# A minibinder against a Bacteroidia acetyltransferase

An aspartate on a strand of this Bacteroidia acetyltransferase met the starting minibinder in three ways: through a salt bridge, a side-chain hydrogen bond and backbone pairing. Next to that strand, a target helix presented a leucine and a tyrosine to the 76-residue binder. Every structure and outcome described here was computed, and no affinity was measured.

Target sequence: MVRYVKNAALDVFQTRQLRLMIDAHKVHEVPVTVGMIDLFDFDPFHNRAGLGIMVNQEWRGRGVAASALKLFMSYAFSTLGLHQLYCHISESNTASIKLFESAGFTLVGVKQEWLKTSKGYEDELMFQCFRPSSR

Starting binder: MTDEEFERLAAEYARARADDPDVAGVAAVGILLEDGTLLVVLFPMPPEEARELAEELRRSDGRVRYIDPPPRRLRR

A model of the two together, with the target as the first chain:
Amino acid sequence: MVRYVKNAALDVFQTRQLRLMIDAHKVHEVPVTVGMIDLFDFDPFHNRAGLGIMVNQEWRGRGVAASALKLFMSYAFSTLGLHQLYCHISESNTASIKLFESAGFTLVGVKQEWLKTSKGYEDELMFQCFRPSSR
Amino acid sequence: MTDEEFERLAAEYARARADDPDVAGVAAVGILLEDGTLLVVLFPMPPEEARELAEELRRSDGRVRYIDPPPRRLRR
């Protein structure tokens, strides 16, 4: 555990994945883990990676996901040198769609009936965001 | 918000997590949310690299600061 956490960023070029934990702390309270950010399918040749973010239900609607996403995108573009990030979002996940669109992601395509649900099938949307050009 | 307010919350966070092997010695970047919550993202990288990252992030979001990890306990 300790070695894994200590070396995770240095190992992303080998493992092709990375998970960052999101903690929250209020004055005089015990810190809690409230979510995580996953980077997956890291490709250092094409300089791209997939991205996912999860925030515990009781912490949603408080700016946690948006703030953490902004931090991670800066890390991914500047430190990891990525050209672009992408994500896959169910068509029914309206909150995630809004989150990623507000962060600058745009729709790339639709995988029709990609996800089996209890109510049938629904589409999976693919979004992407490019590294901002320097000014 | 003042740098003193951020530093106070960050120091409290670091002390509360000092004995957690998943946090001790791990660089972190923090944001103070509007409701007074310190949001902390743990970046598994050397502290000096995390400081540079936090400085870069602070240019685009002035709420961002580096958080010094508590030192790891070492046998002498």

Each round made one or two replacements in the template, meaning the best design up to that point, and was compared with it. Numbered positions always refer to the binder.

## The paired strand and its surroundings

Round 1 changed L to K at position 38, and the design scored far below the template. Binder L38, on strand 2, had formed a backbone hydrogen bond with target H25. With lysine there, no reliable binding pose emerged. Lysine can make the same backbone bond, so the old contact did not explain the loss, although a positive charge may be unwelcome here.

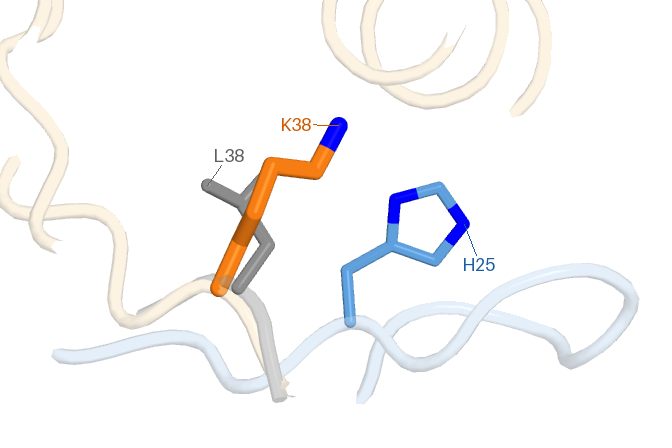
L to K at position 38 beside target H25, with the old side chain gray, the new one orange and the target blue. In every panel, a dashed line is a polar contact in that particular model; the text goes by what most predictions agree on, which may be fewer bonds.

Round 2 combined E to Y at position 12 with L to K at position 39, and predicted binding was far weaker. Binder E12, on helix 1, had hydrogen-bonded to target H25 and H28, while binder L39 had rested against target I22 and V64. The variant could not be placed with confidence. Burying a charge among those nonpolar residues was a plausible cause, but the tyrosine may have contributed.

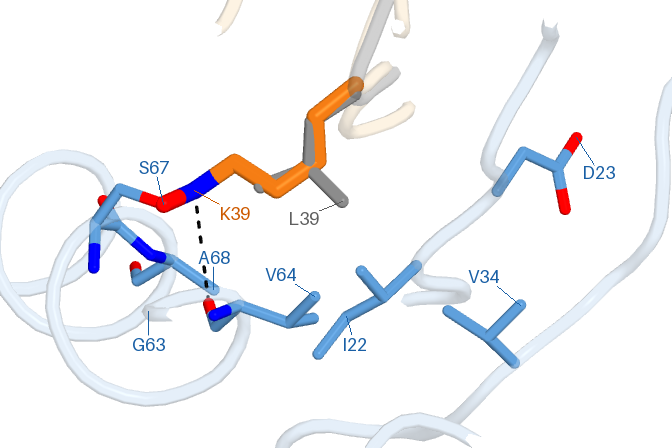
L to K at position 39, with target I22, D23, V34, G63, V64, S67 and A68.

With V to M at position 26 and L to Y at position 38, round 3 ranked about level with the template, which was kept. Neither residue at loop position 26 made lasting contact with the target. Binder Y38 preserved the backbone bond to target H25, suggesting that bulk alone had not been the trouble with lysine.

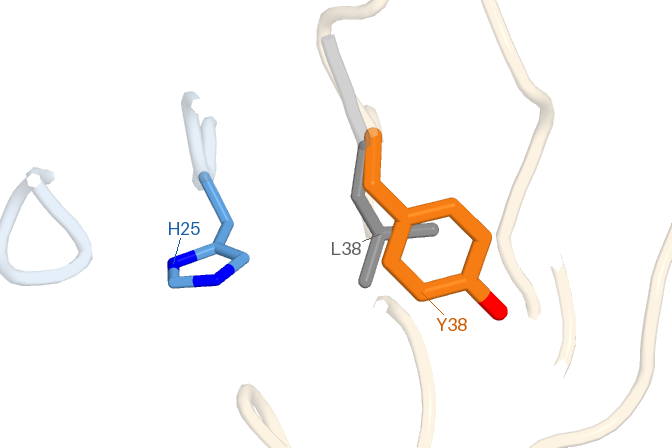
L to Y at position 38, next to target H25.

Round 4 paired F to Y at position 43 with L to G at position 53 and was predicted to destabilize the complex. Binder F43, on strand 2, had touched target L20 and Y75, but the tyrosine kept only Y75. On helix 2, glycine gave up the contact that binder L53 had made with target Y75. Lost nonpolar packing or glycine's tendency to loosen helices could account for the result.

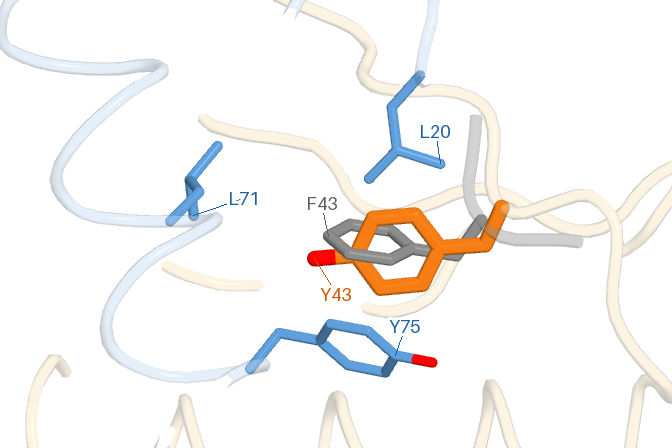
F to Y at position 43, among target L20, L71 and Y75.

## The interface margins

D to Q at position 61, in round 5, left predicted binding about unchanged and was not retained. This loop aspartate had lain against target K70, which the glutamine only grazed. A negative charge beside that lysine apparently added little.

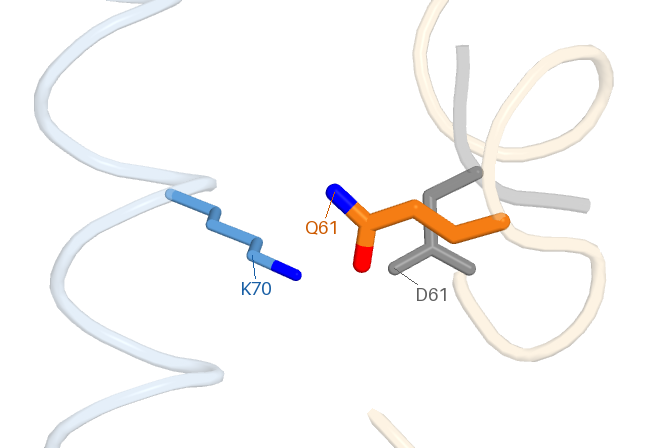
D to Q at position 61, near target K70.

Round 6 introduced L to V at position 42 and V to I at position 64, and scored on a par with the template, which stayed. Binder L42 had shared a backbone hydrogen bond with target M21, whereas valine only brushed L20 and M21. On strand 3, isoleucine met target L71 just as valine had. That end of the strand pairing seemed to tolerate some loosening.

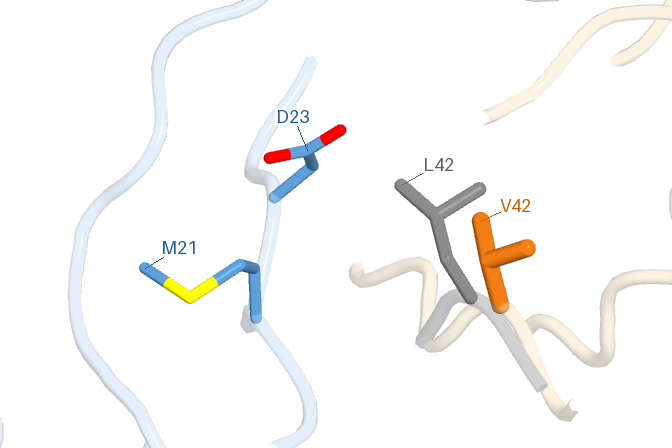
L to V at position 42, with target M21 and D23.

## The sheet facing the target helix

Round 7 changed V to I at position 29, and the design ranked higher, becoming the template. Both side chains reached from strand 1 to target L71, while binder I31 lost its contact with that leucine. No new partner accounted for the gain, but the extra carbon may have filled the space against L71 more snugly.

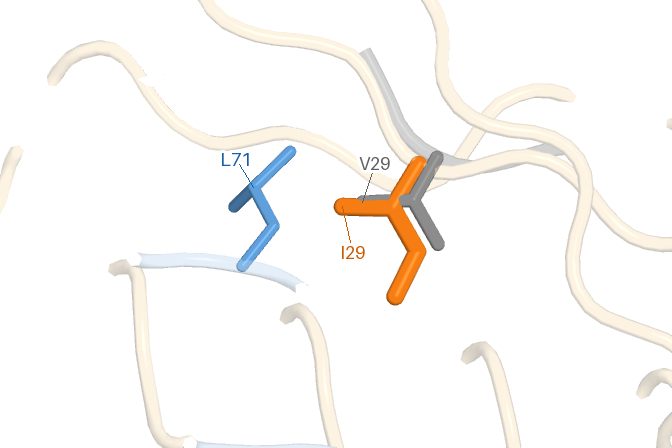
V to I at position 29, against target L71.

In round 8, V to R at position 41 and M to P at position 45 gave a design expected to be a far weaker binder. Binder V41 had sat against target L20 and L71, and the loop residue M45 against target Y75 and T79. The variant had no dependable pose. A long, charged arginine probably suited the space between two leucines poorly, though proline could also have distorted the loop.

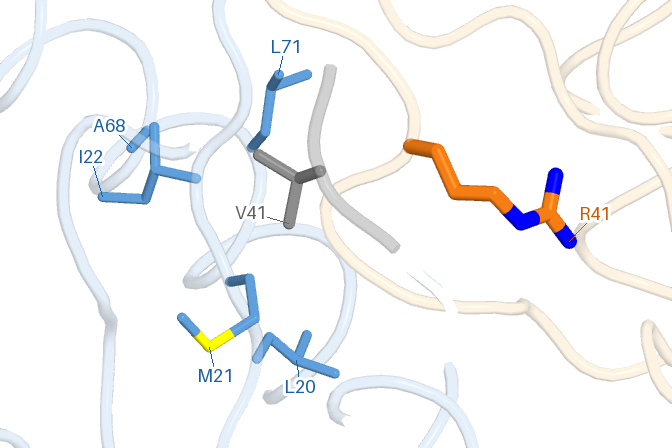
V to R at position 41, with target L20, M21, I22, A68 and L71.

Round 9 tested V to A at position 40 with F to I at position 43; it ranked much the same as the template and was set aside. Alanine kept the backbone bond to target D23. Binder F43 had by then been touching target L20, L71, F72 and Y75, whereas isoleucine hardly reached L20. A new hydrogen bond from binder R63 to target S67 may have compensated, and the ring was evidently dispensable in this combination.

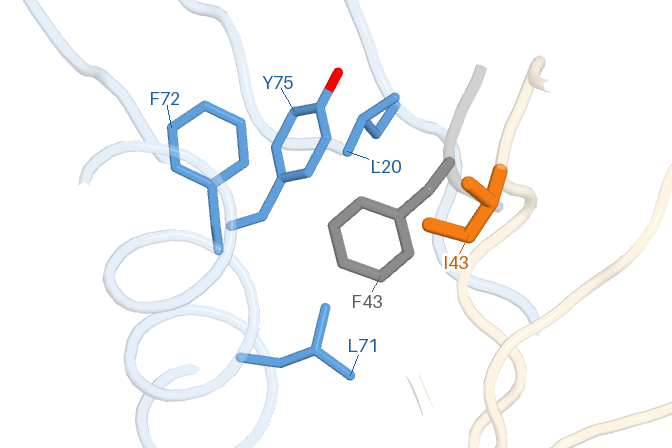
F to I at position 43, surrounded by target L20, L71, F72 and Y75.

I to L at position 31 and L to V at position 39, in round 10, were together predicted to stabilize the complex, and both entered the template. Position 31 still faced target S67. The shorter V39 kept target V64 and S67 but no longer reached I22. Binder L33 gained contact with target G63, while binder T37 lost target A24 and W59. The sheet may have settled more closely against the helix, though neither replacement was tested alone.

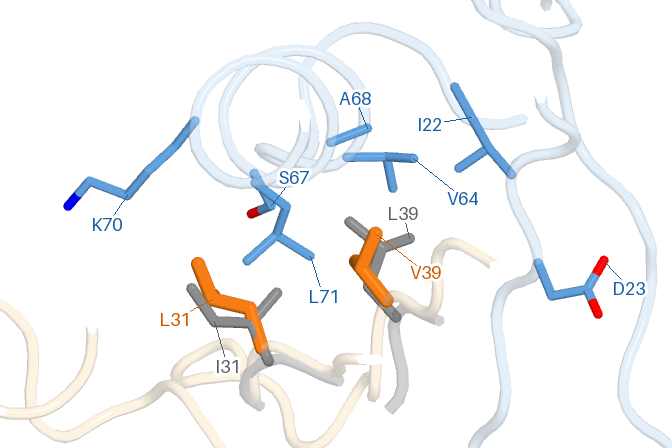
L to V at position 39 and I to L at position 31, with target I22, D23, V64, S67, A68, K70 and L71.

Round 11 brought E to T at position 12 and L to H at position 33, with little change in predicted binding, so the template stood. Threonine still touched target H25 but lost the glutamate's hydrogen bonds to H25 and the H28 backbone. On strand 1, histidine kept the contact with target G63 and added hydrogen bonds to S67 and the R62 backbone. The gains and losses may have cancelled.

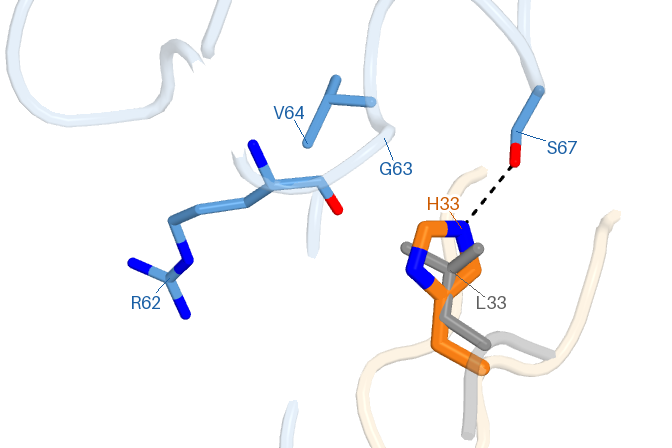
L to H at position 33, with target R62, G63, V64 and S67.

## The binder helices and the ends of strand 2

L to Y at position 57 made round 12 score below the template. Binder L57, on helix 2, had lain against target K70, L71 and S74. Tyrosine kept all three and added a hydrogen bond to the K70 backbone, so the contacts did not explain the decline. The ring may have been too bulky for this spot.

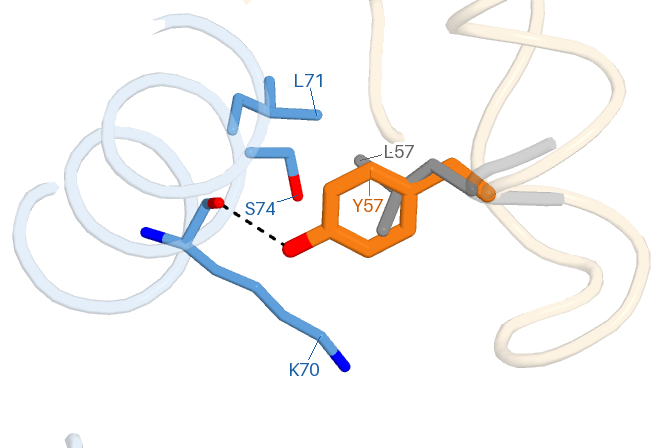
L to Y at position 57, facing target K70, L71 and S74.

Round 13 changed G to W at position 36, ranked neither higher nor lower to any clear degree, and was not carried forward. Like the glycine on strand 2, tryptophan only skimmed target H25 and K26. Its large ring apparently found no surface to cover.

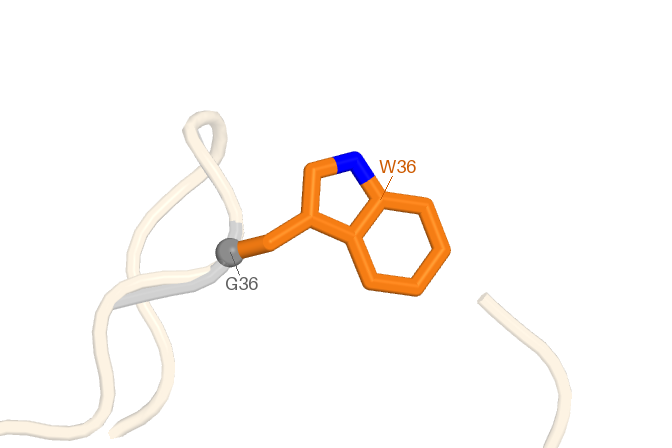
G to W at position 36, with no target residue close enough to be drawn.

For round 14, F to T at position 43 and L to R at position 53, predicted binding was weaker. Threonine retained only faint contact with target L20 and L71 out of the phenylalanine's four partners. Arginine traded the leucine's packing against target S74 and Y75 for a hydrogen bond to S74. As in round 4, altering both positions cost nonpolar contact, and new hydrogen bonds, including one from binder E49 to target T79, seemingly did not make up for it.

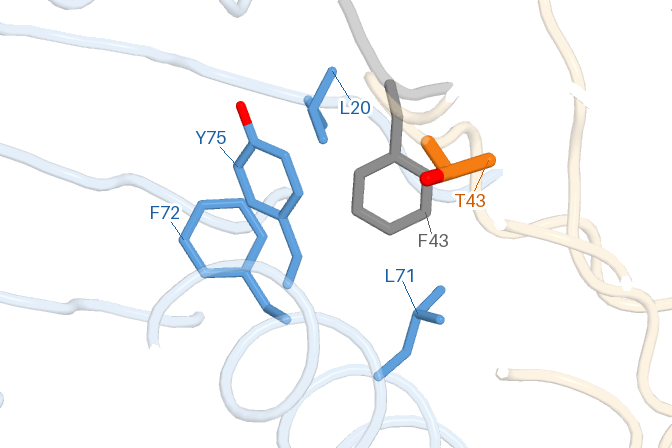
F to T at position 43, with target L20, L71, F72 and Y75.

Round 15 changed Y to F at position 13 and ranked lower than the template. Binder Y13, on helix 1, had hydrogen-bonded to target D23 while its ring lay against H25 and P31. Phenylalanine kept the latter two contacts but lost D23. Since only a hydroxyl was removed, that hydrogen bond probably mattered.

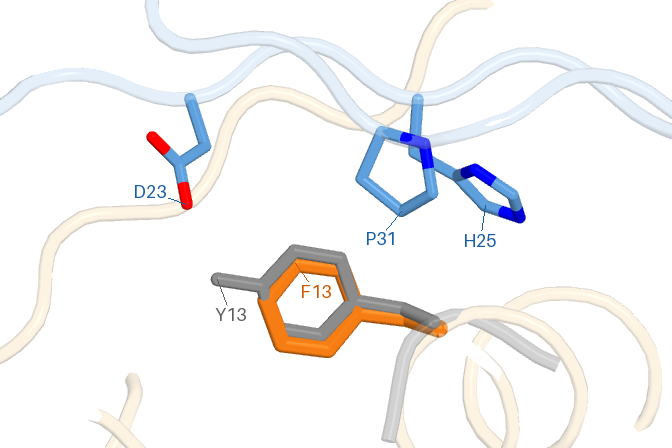
Y to F at position 13, with target D23, H25 and P31.

Round 16 joined Y to W at position 13 with L to I at position 57; the design was expected to be a stronger binder and became the template. Tryptophan, whose ring NH is also a donor, kept the hydrogen bond to target D23 and the contacts with H25 and P31. Isoleucine held target L71 and S74 but let go of K70. Binder R17 also gained a hydrogen bond to target T33. A larger ring that still bonded to D23 may have helped, but the credit could not be divided.

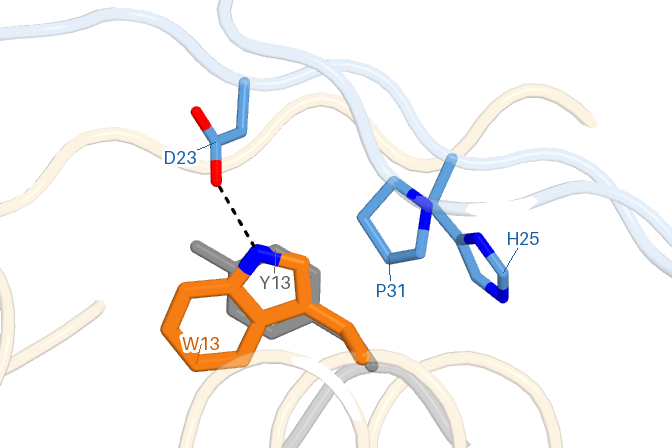
Y to W at position 13, with target D23, H25 and P31.

G to H at position 30 and F to R at position 43, in round 17, scored far below the template and were dropped. Binder G30, on strand 1, had only just reached target L71, while binder F43 had occupied the patch formed by target L20, L71, F72 and Y75. No trustworthy pose was found. Arginine may have put a charge into nonpolar surroundings, or histidine may have crowded a place that suited glycine.

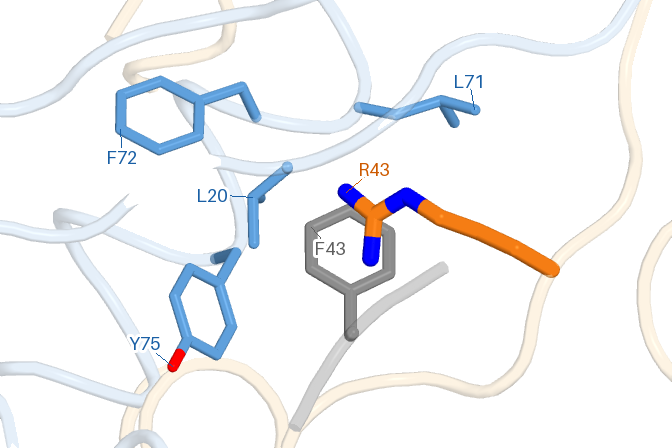
F to R at position 43, overlaid on the earlier design's pose, with target L20, L71, F72 and Y75.

## The complex as a whole

The round 16 design was the best overall and ranked far higher than the start, with a confidently predicted interface. It carried five replacements: Y to W at position 13, V to I at position 29, I to L at position 31, L to V at position 39 and L to I at position 57.

Final binder: MTDEEFERLAAEWARARADDPDVAGVAAIGLLLEDGTLVVVLFPMPPEEARELAEEIRRSDGRVRYIDPPPRRLRR

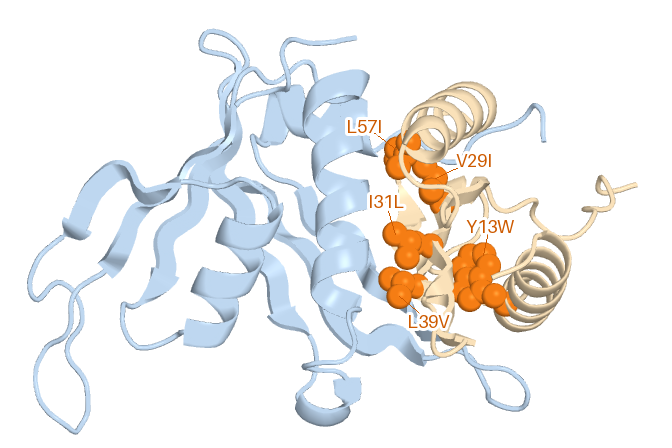
The final complex, with the target pale blue, the binder pale orange and side chains that differ from the start as orange spheres.

## What the target wants from a binder

The predictions favored a strand paired with target D23 and H25 through the backbone of positions 40 and 38. Above it, they favored an aromatic hydrogen-bond donor at position 13, tyrosine or tryptophan, directed at target D23. Binder R17 formed a salt bridge with the same aspartate, though it was never varied.

Along the target helix, the favored side chains were branched and nonpolar: isoleucine at 29 and 57 and valine at 41 around target L71, with leucine at 31 and valine at 39 near target S67. Phenylalanine at 43 and leucine at 53 covered target Y75, although isoleucine at 43 was tolerated in one combination. Positions 26, 36 and 61 appeared permissive.

The predictions argued against lysine at 38, phenylalanine at 13 and tyrosine at 57. They also disfavored positive charges at 39, 41 and 43 and loss of nonpolar packing at both 43 and 53, though that evidence came only from paired replacements.